The target is the SUEL-type lectin domain of beta-galactosidase 13 from Arabidopsis thaliana.

Target sequence (residues cited without a prefix): DDVHLTANLKCSGTKKISAVEFASFGNPNGTCGNFTLGSCNAPVSKKVVEKYCLGKAECVIPVNKSTFEQDKKDSCPKVEKKLAVQVKCG

Starting antibody Fv (heavy chain H: and light chain L:, each numbered sequentially): VH: QVQLVQSGAEVKKPGSSVKVSCKASGGSLKFISYNWVRQAPGQGLEWMGGIAPFFEQTNYAQKFQGRVTITADKSTSTAYMELSSLRSEDTAVYYCARFNLFLIDPDDEPEVWGQGTTVTVSS VL: QSVLTQPPSASGTPGQRVTISCSGSSSIMGRYEINWYQQLPGTAPKLLIYDNNKRPSGVPDRFSGSKSGTSASLAISGLQSEDEADYYCAASNSIIDVWVFGGGIKLTVL

This is the structural model for those sequences.
């Protein structure tokens, strides 16, 4: 309920988010432009980010297990989870 | 096996409102939407709008914008559709359908329909 | 005046293959996936095909779907008398909250 960690994405000018180029909730590696999957990746990661963000000038994505994991199915319970997202504006 | 059970038939006067419920039984999924589709006698299917409760997203077909309100109660797995300012043209069978938005688990059904609720608008 | 266009009727004989078409604008067909529904008289629609060509569990493999360009097709092979029904195409996308139905086609099995 309380949002302690969010990913905030915003396109400049009048542009909107036209594509999600990378999304992983789990232990992704790398930095912007060079993201890669780690051993842990929520299968719905890209679809969840798309649901929040596609077609919008900005979006706010809660970064937590509730948002990315269905029915408490945590395939990596000992992994500290983070979100990496890269979008295209157009 | 998930089933959607809709509330019973309604007879309404022009100018009034109707609220139809749609309760999902058996199993619970988070990444779903409930959608409302109507069918007037002898006519085709017409989408009215839908709600994705987890994402707090509600959308309405332009034709019904301003007259329809769609809500959901996550604790009871129930969706509602309320249509106001009823006219004789609103006489139809009203269906709810639940979509599995992402269909990650192949054991989950992609889509489930309710049995339909007949709403008759007459003077 | 449906955004998705279907011929009003089609017919076939038992054992044959029938193809039912659905067309739309390039913007609709490019942005959305096509589902197919069967509706028997007095009943709710039943999902036959989703995401253009996928069959839910319990739907016989004699039903198949495809989409190419601005057109989508439902093929029914080994036609049976109980296949006589109304058939609808619909455009939807789980990310974009729009669901659009074609006008429907009445299939008669002679």
């Amino acid at each position: 309920d309380d949002v302690h960690l969010t990913a905030n994405l915003k396109c400049s000018g009048t542009k909107k988010i036209s594509a999600v180029e990378f999304a992983s909730f789990g232990n992704p590696n790398g930095t912007c432009g060079n993201f890669t999957l780690g051993s842990c990746n929520a299968p719905v990661s890209k679809k969840v980010v798309e649901k929040y963000c596609l077609g919008k000038a900005e979006c706010v994505i809660p970064v937590n297990k509730s948002t990315f994991e269905q029915d408490k199915k945590d395939s990596c319970p000992k992994v500290e989870k983070k979100l990496a997202v890269q979008v295209k504006c157009g | 096996q998930v089933q959607l059970v809709q509330s019973g038939a309604e007879v309404k006067k022009p100018g009034s409102s109707v609220k139809v419920s749609c309760k999902a039984s058996g199993g619970s999924l988070k990444f779903i939407s409930y959608n409302w589709v109507r069918q007037a006698p002898g006519q085709g299917l017409e989408w009215m709008g839908g709600i994705a409760p987890f994402f707090e997203q509600t959308n309405y077909a332009q034709k019904f914008q301003g007259r329809v309100t769609i809500t959901a109660d996550k604790s009871t797995s129930t969706a509602y559709m309320e249509l106001s300012s009823l006219r004789s043209e609103d006489t139809a069978v009203y269906y709810c359908a639940r979509f599995n938005l992402f269909l990650i688990d192949p054991d989950d059904e992609p889509e489930v329909w309710g049995q339909g609720t007949t709403v008759t608008v007459s003077s | 005046q449906s955004v998705l266009t279907q011929p009003p009727s089609a017919s076939g004989t038992p054992g044959q293959r029938v193809t039912i078409s659905c067309s739309g604008s390039s913007s609709i067909m490019g942005r959305y996936e096509i589902n197919w529904y069967q509706q028997l008289p007095g009943t709710a629609p039943k999902l036959l095909i989703y995401d253009n060509n996928k069959r839910p569990s319990g739907v016989p493999d004699r039903f198949s779907g495809s989409k190419s360009g601005t057109s989508a097709s439902l093929a029914i092979s080994g036609l049976q008398s109980e296949d006589e029904a109304d058939y609808y195409c619909a455009a939807s996308n789980s990310i974009i909250d729009v669901w659009v139905f074609g006008g429907g086609i009445k299939l008669t099995v002679l």

All structures and effects on binding described here come from computation rather than experiment.

## Candidate 1

H:K30N with L:I95R is predicted to impair binding severely. In the starting design, H:K30 hydrogen-bonds to the backbone of target S66 and E69, while L:I95 rests against E50 and L54. Asparagine may lack the reach for those bonds, but the new complex is too uncertain to show this.

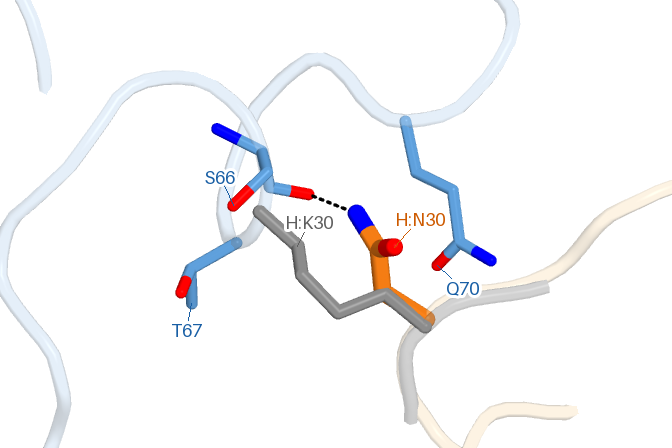
H:K30N near S66, T67 and Q70, with the previous binder overlaid on the new pose (old side chain gray, new orange, target residues blue). These views use one predicted model apiece and draw its polar contacts as dashes; only those that persist from model to model count as bonds in the text.

## Candidate 2

The modelled interface deteriorates sharply with H:K30L and H:A52E. Leucine's side chain cannot donate the lysine's hydrogen bonds, and glutamate adds bulk where H:A52 just grazes K51. Either could matter, as no reliable binding geometry emerges.

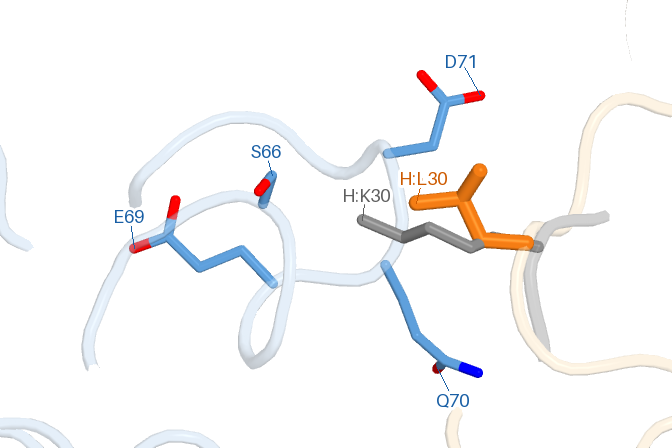
H:K30L with target S66, E69, Q70 and D71.

## Candidate 3

Pairing H:K30H with H:F55W is predicted to be strongly deleterious. Histidine may fall short of the backbone that lysine reaches, and tryptophan may crowd K51 and Y52, where H:F55 lies. The antibody cannot be placed with confidence, so both explanations are tentative.

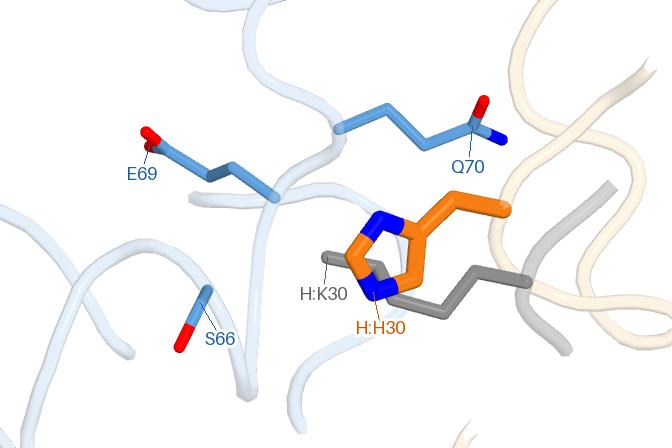
H:K30H with target S66, E69 and Q70.

## Candidate 4

H:E109D and L:D97N together are predicted to diminish binding. Neither residue at H:109 engages the target consistently. L:D97, however, forms a salt bridge with K51, which the neutral asparagine only brushes, making the lost charge pair the likelier cause.

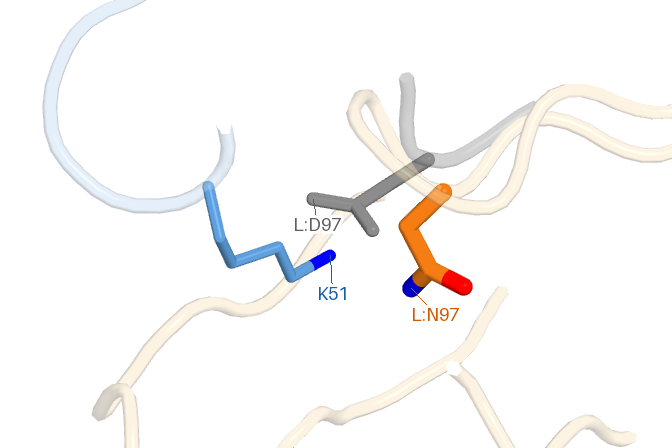
L:D97N beside target K51.

## Candidate 5

The combination of H:S28K and H:F54T is predicted to be harmful, leaving the starting design as the running best. H:28 loses a marginal contact with D71, and the packing of H:F54 against T67 gives way to faint threonine contacts with Y52 and S66. A new H:K30 salt bridge to D71 and an H:F55 contact with V48 apparently fail to compensate.

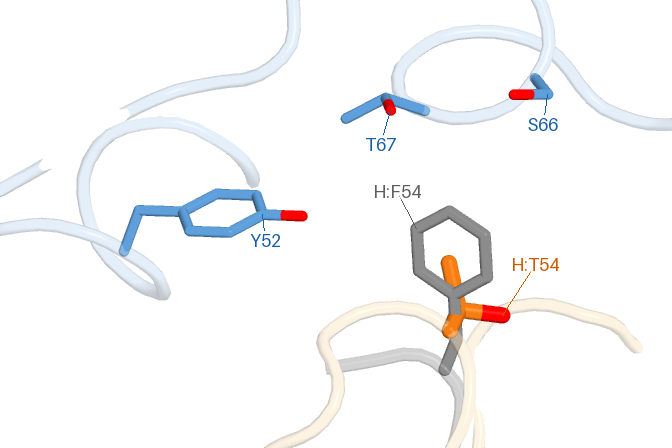
H:F54T with target Y52, S66 and T67.

## Candidate 6

With H:F31W and H:I104E, the modelled interface improves, and this candidate becomes the running best. Whereas H:F31 in CDR-H1 leans only on Q70, tryptophan spans V44, F68, E69 and Q70 and hydrogen-bonds to the T67 backbone. H:E104 retains the isoleucine's contact with V44, and H:K30 gains a salt bridge to D71. The broader ring plausibly supplies much of the benefit, although the two changes are not separated.

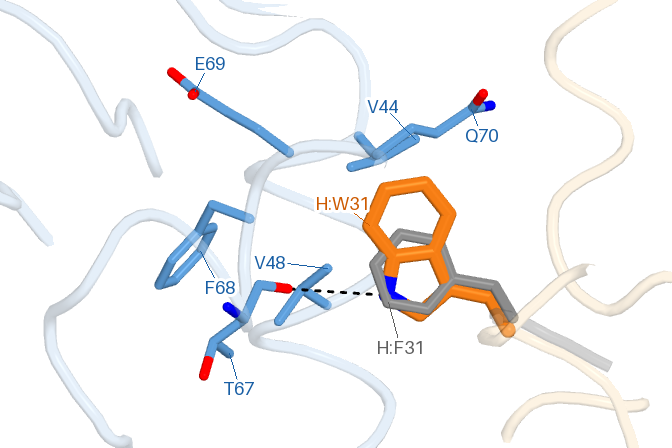
H:F31W among target V44, V48, T67, F68, E69 and Q70.

## Candidate 7

Adding H:L29K and L:I96L is predicted to boost binding slightly, and both are carried forward. H:29 has no persistent partner before or after. In CDR-L3, L:L96 settles against L54, which isoleucine does not, suggesting that leucine's branching better suits this hydrophobic contact.

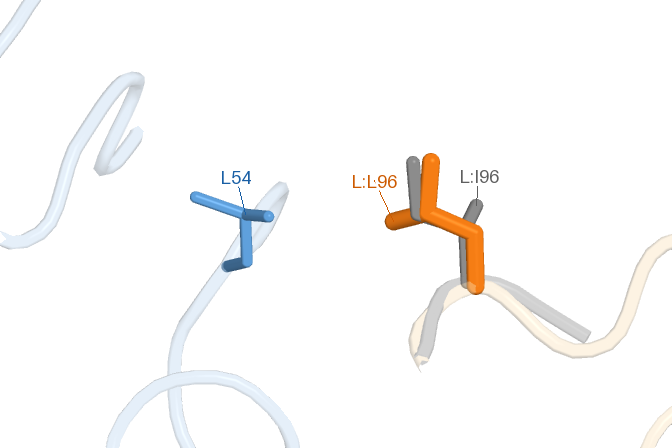
L:I96L beside target L54.

## Candidate 8

H:W31S with H:F55Q is predicted to be very harmful. Polar side chains replace two aromatic rings, one covering V44 and F68 to Q70, the other K51 and Y52. No dependable pose results, probably because so much packing surface disappears.

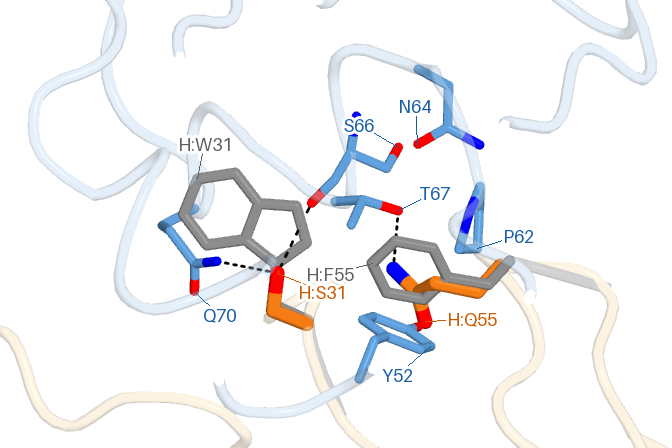
H:W31S and H:F55Q near target Y52, P62, N64, S66, T67 and Q70, with the previous binder overlaid on the new pose.

## Candidate 9

The CDR-L1 changes L:M29I and L:R31K are predicted to be slightly beneficial and join the running best. Neither position holds a lasting contact with the target in either form, and L:I95 loses its contact with L54. The contacts do not explain this small gain.

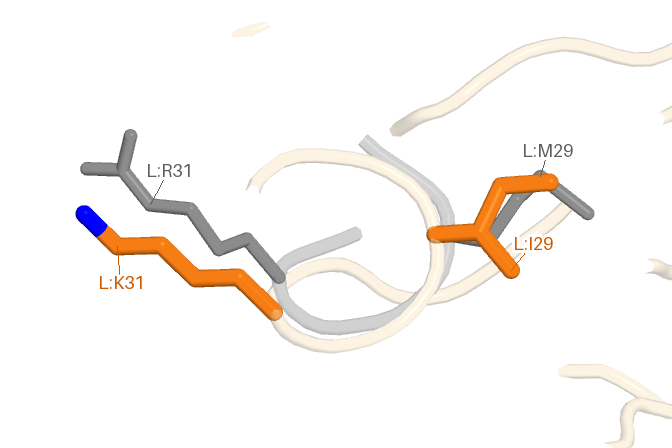
L:M29I and L:R31K, with no target residue close enough to draw.

## Candidate 10

Introducing H:K30S and L:I95E is predicted to diminish binding greatly. The short serine merely skims Q70, forfeiting the bonds to S66, E69 and D71. L:E95 lies against L54 instead of E50 and K51, perhaps repelled by E50. Backbone hydrogen bonds from H:F102 to K47 and L:S94 to K51 also vanish, as does the L:L96 contact with L54. New interactions, including an H:E104 salt bridge to K72, seem insufficient to offset these losses.

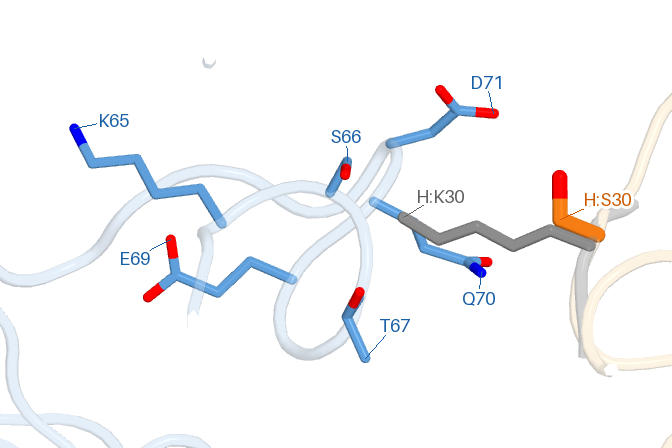
H:K30S with target K65, S66, T67, E69, Q70 and D71.

## Candidate 11

The modelled interface deteriorates drastically under H:W31S and H:F102Q. In the running best, H:F102 in CDR-H3 nestles against V44, K47 and V48, and H:W31 also covers V44. Removing both rings presumably leaves this patch without a nonpolar partner, though the resulting placement is unreliable.

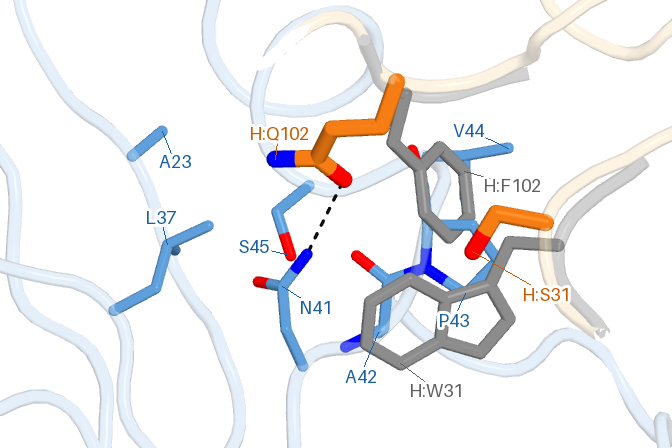
H:F102Q and H:W31S near target A23, L37 and N41 to S45, with the previous binder overlaid on the new pose.

## Candidate 12

L:I95W together with L:L96F is predicted to impair binding heavily. Where isoleucine meets E50 and K51, tryptophan lies across K47, V48 and K51 and hydrogen-bonds to the K47 backbone. Meanwhile H:F102 loses its hold on K47 and V48, and L:F96 fails to keep the L54 contact. The tryptophan appears to compete with the heavy chain for the same surface.

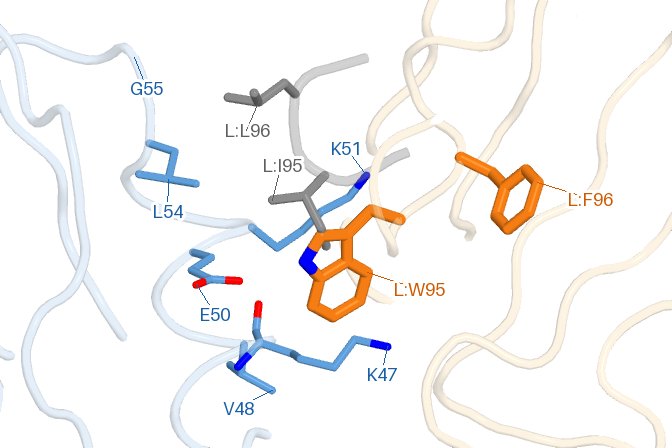
L:I95W and L:L96F with target K47, V48, E50, K51, L54 and G55.

## Candidate 13

H:F55M plus H:D105L is predicted to be highly deleterious. Methionine preserves the contacts with K51 and Y52. H:D105, paired with K73 in the starting design, is already disengaged in the running best, and leucine finds no partner either. Nevertheless the pose shifts, taking H:W31 from V44, F68 and E69 to V48 and Y52. The local contacts do not reveal which change drives this movement.

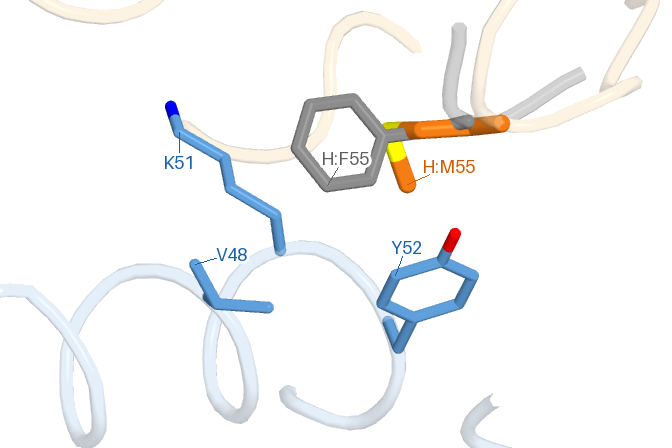
H:F55M with target V48, K51 and Y52.

## Candidate 14

Combining H:F102E with H:E104N is predicted to diminish binding steeply. Both original residues touch V44, and H:F102 also covers K47 and V48. A carboxylate is probably a poor substitute for a ring beside these valines, but the model is too uncertain to assign new contacts.

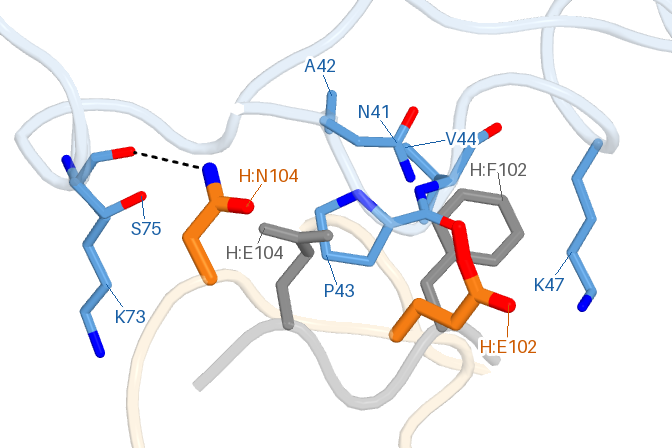
H:F102E and H:E104N near target N41 to V44, K47, K73 and S75, with the previous binder overlaid on the new pose.

## Candidate 15

With the reversion H:W31F and the change H:E104D, the modelled interface deteriorates greatly. Phenylalanine keeps V44, E69 and Q70 but exchanges F68 for V48, while the shorter aspartate leaves V44 to hydrogen-bond with Q70. H:F102 also loses its V48 contact and its backbone bond to K47. This fits a preference for tryptophan at H:31, a longer side chain at H:104, or both.

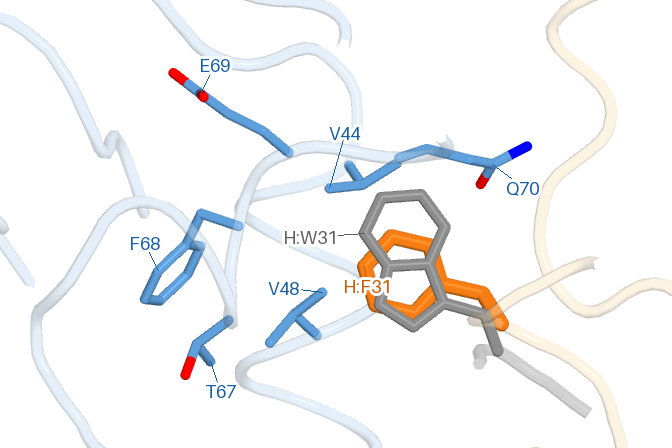
H:W31F among target V44, V48, T67, F68, E69 and Q70.

## The resulting design and the target's preferences

Candidate 9 is the best overall, carrying H:L29K, H:F31W, H:I104E, L:M29I, L:R31K and L:I96L. Its interface is modelled with confidence, and together these changes are predicted to improve binding greatly over the start.

Final sequence: VH: QVQLVQSGAEVKKPGSSVKVSCKASGGSKKWISYNWVRQAPGQGLEWMGGIAPFFEQTNYAQKFQGRVTITADKSTSTAYMELSSLRSEDTAVYYCARFNLFLEDPDDEPEVWGQGTTVTVSS VL: QSVLTQPPSASGTPGQRVTISCSGSSSIIGKYEINWYQQLPGTAPKLLIYDNNKRPSGVPDRFSGSKSGTSASLAISGLQSEDEADYYCAASNSILDVWVFGGGIKLTVL

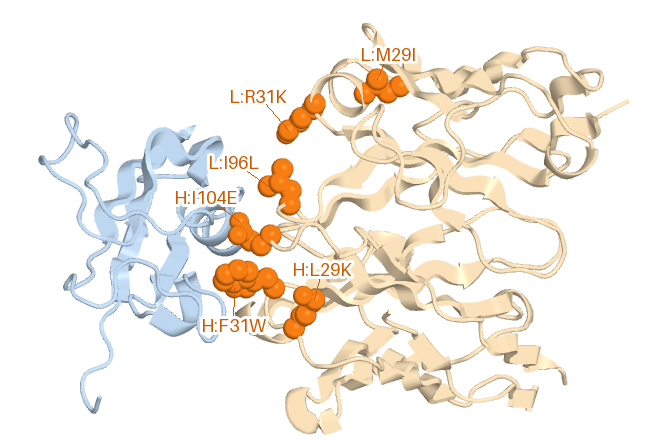
The whole final complex, with the target pale blue, the binder pale orange and side chains that differ from the start as orange spheres.

The predictions favor an aromatic centre on the heavy chain: tryptophan at H:31 across V44 and F68 to Q70, and phenylalanines at H:102 against V44, K47 and V48, at H:55 against K51 and Y52, and at H:54 against T67. Around it, they favor lysine at H:30 to reach D71 and the S66 and E69 backbone, and a side chain at H:104 that stays on V44, as glutamate does. Target K51 is held by the charge of L:D97 and by hydrogen bonds with H:Q57 and the L:S94 backbone. Medium-sized aliphatic residues at L:95 and L:96 suit the edge formed by E50, K51 and L54.

The predictions disfavor replacing H:K30, exchanging the rings for polar or flexible side chains, neutralizing L:D97, and placing charge at L:95 or bulky aromatics at L:95 and L:96. Because every candidate combines two changes, these preferences for individual positions remain inferences.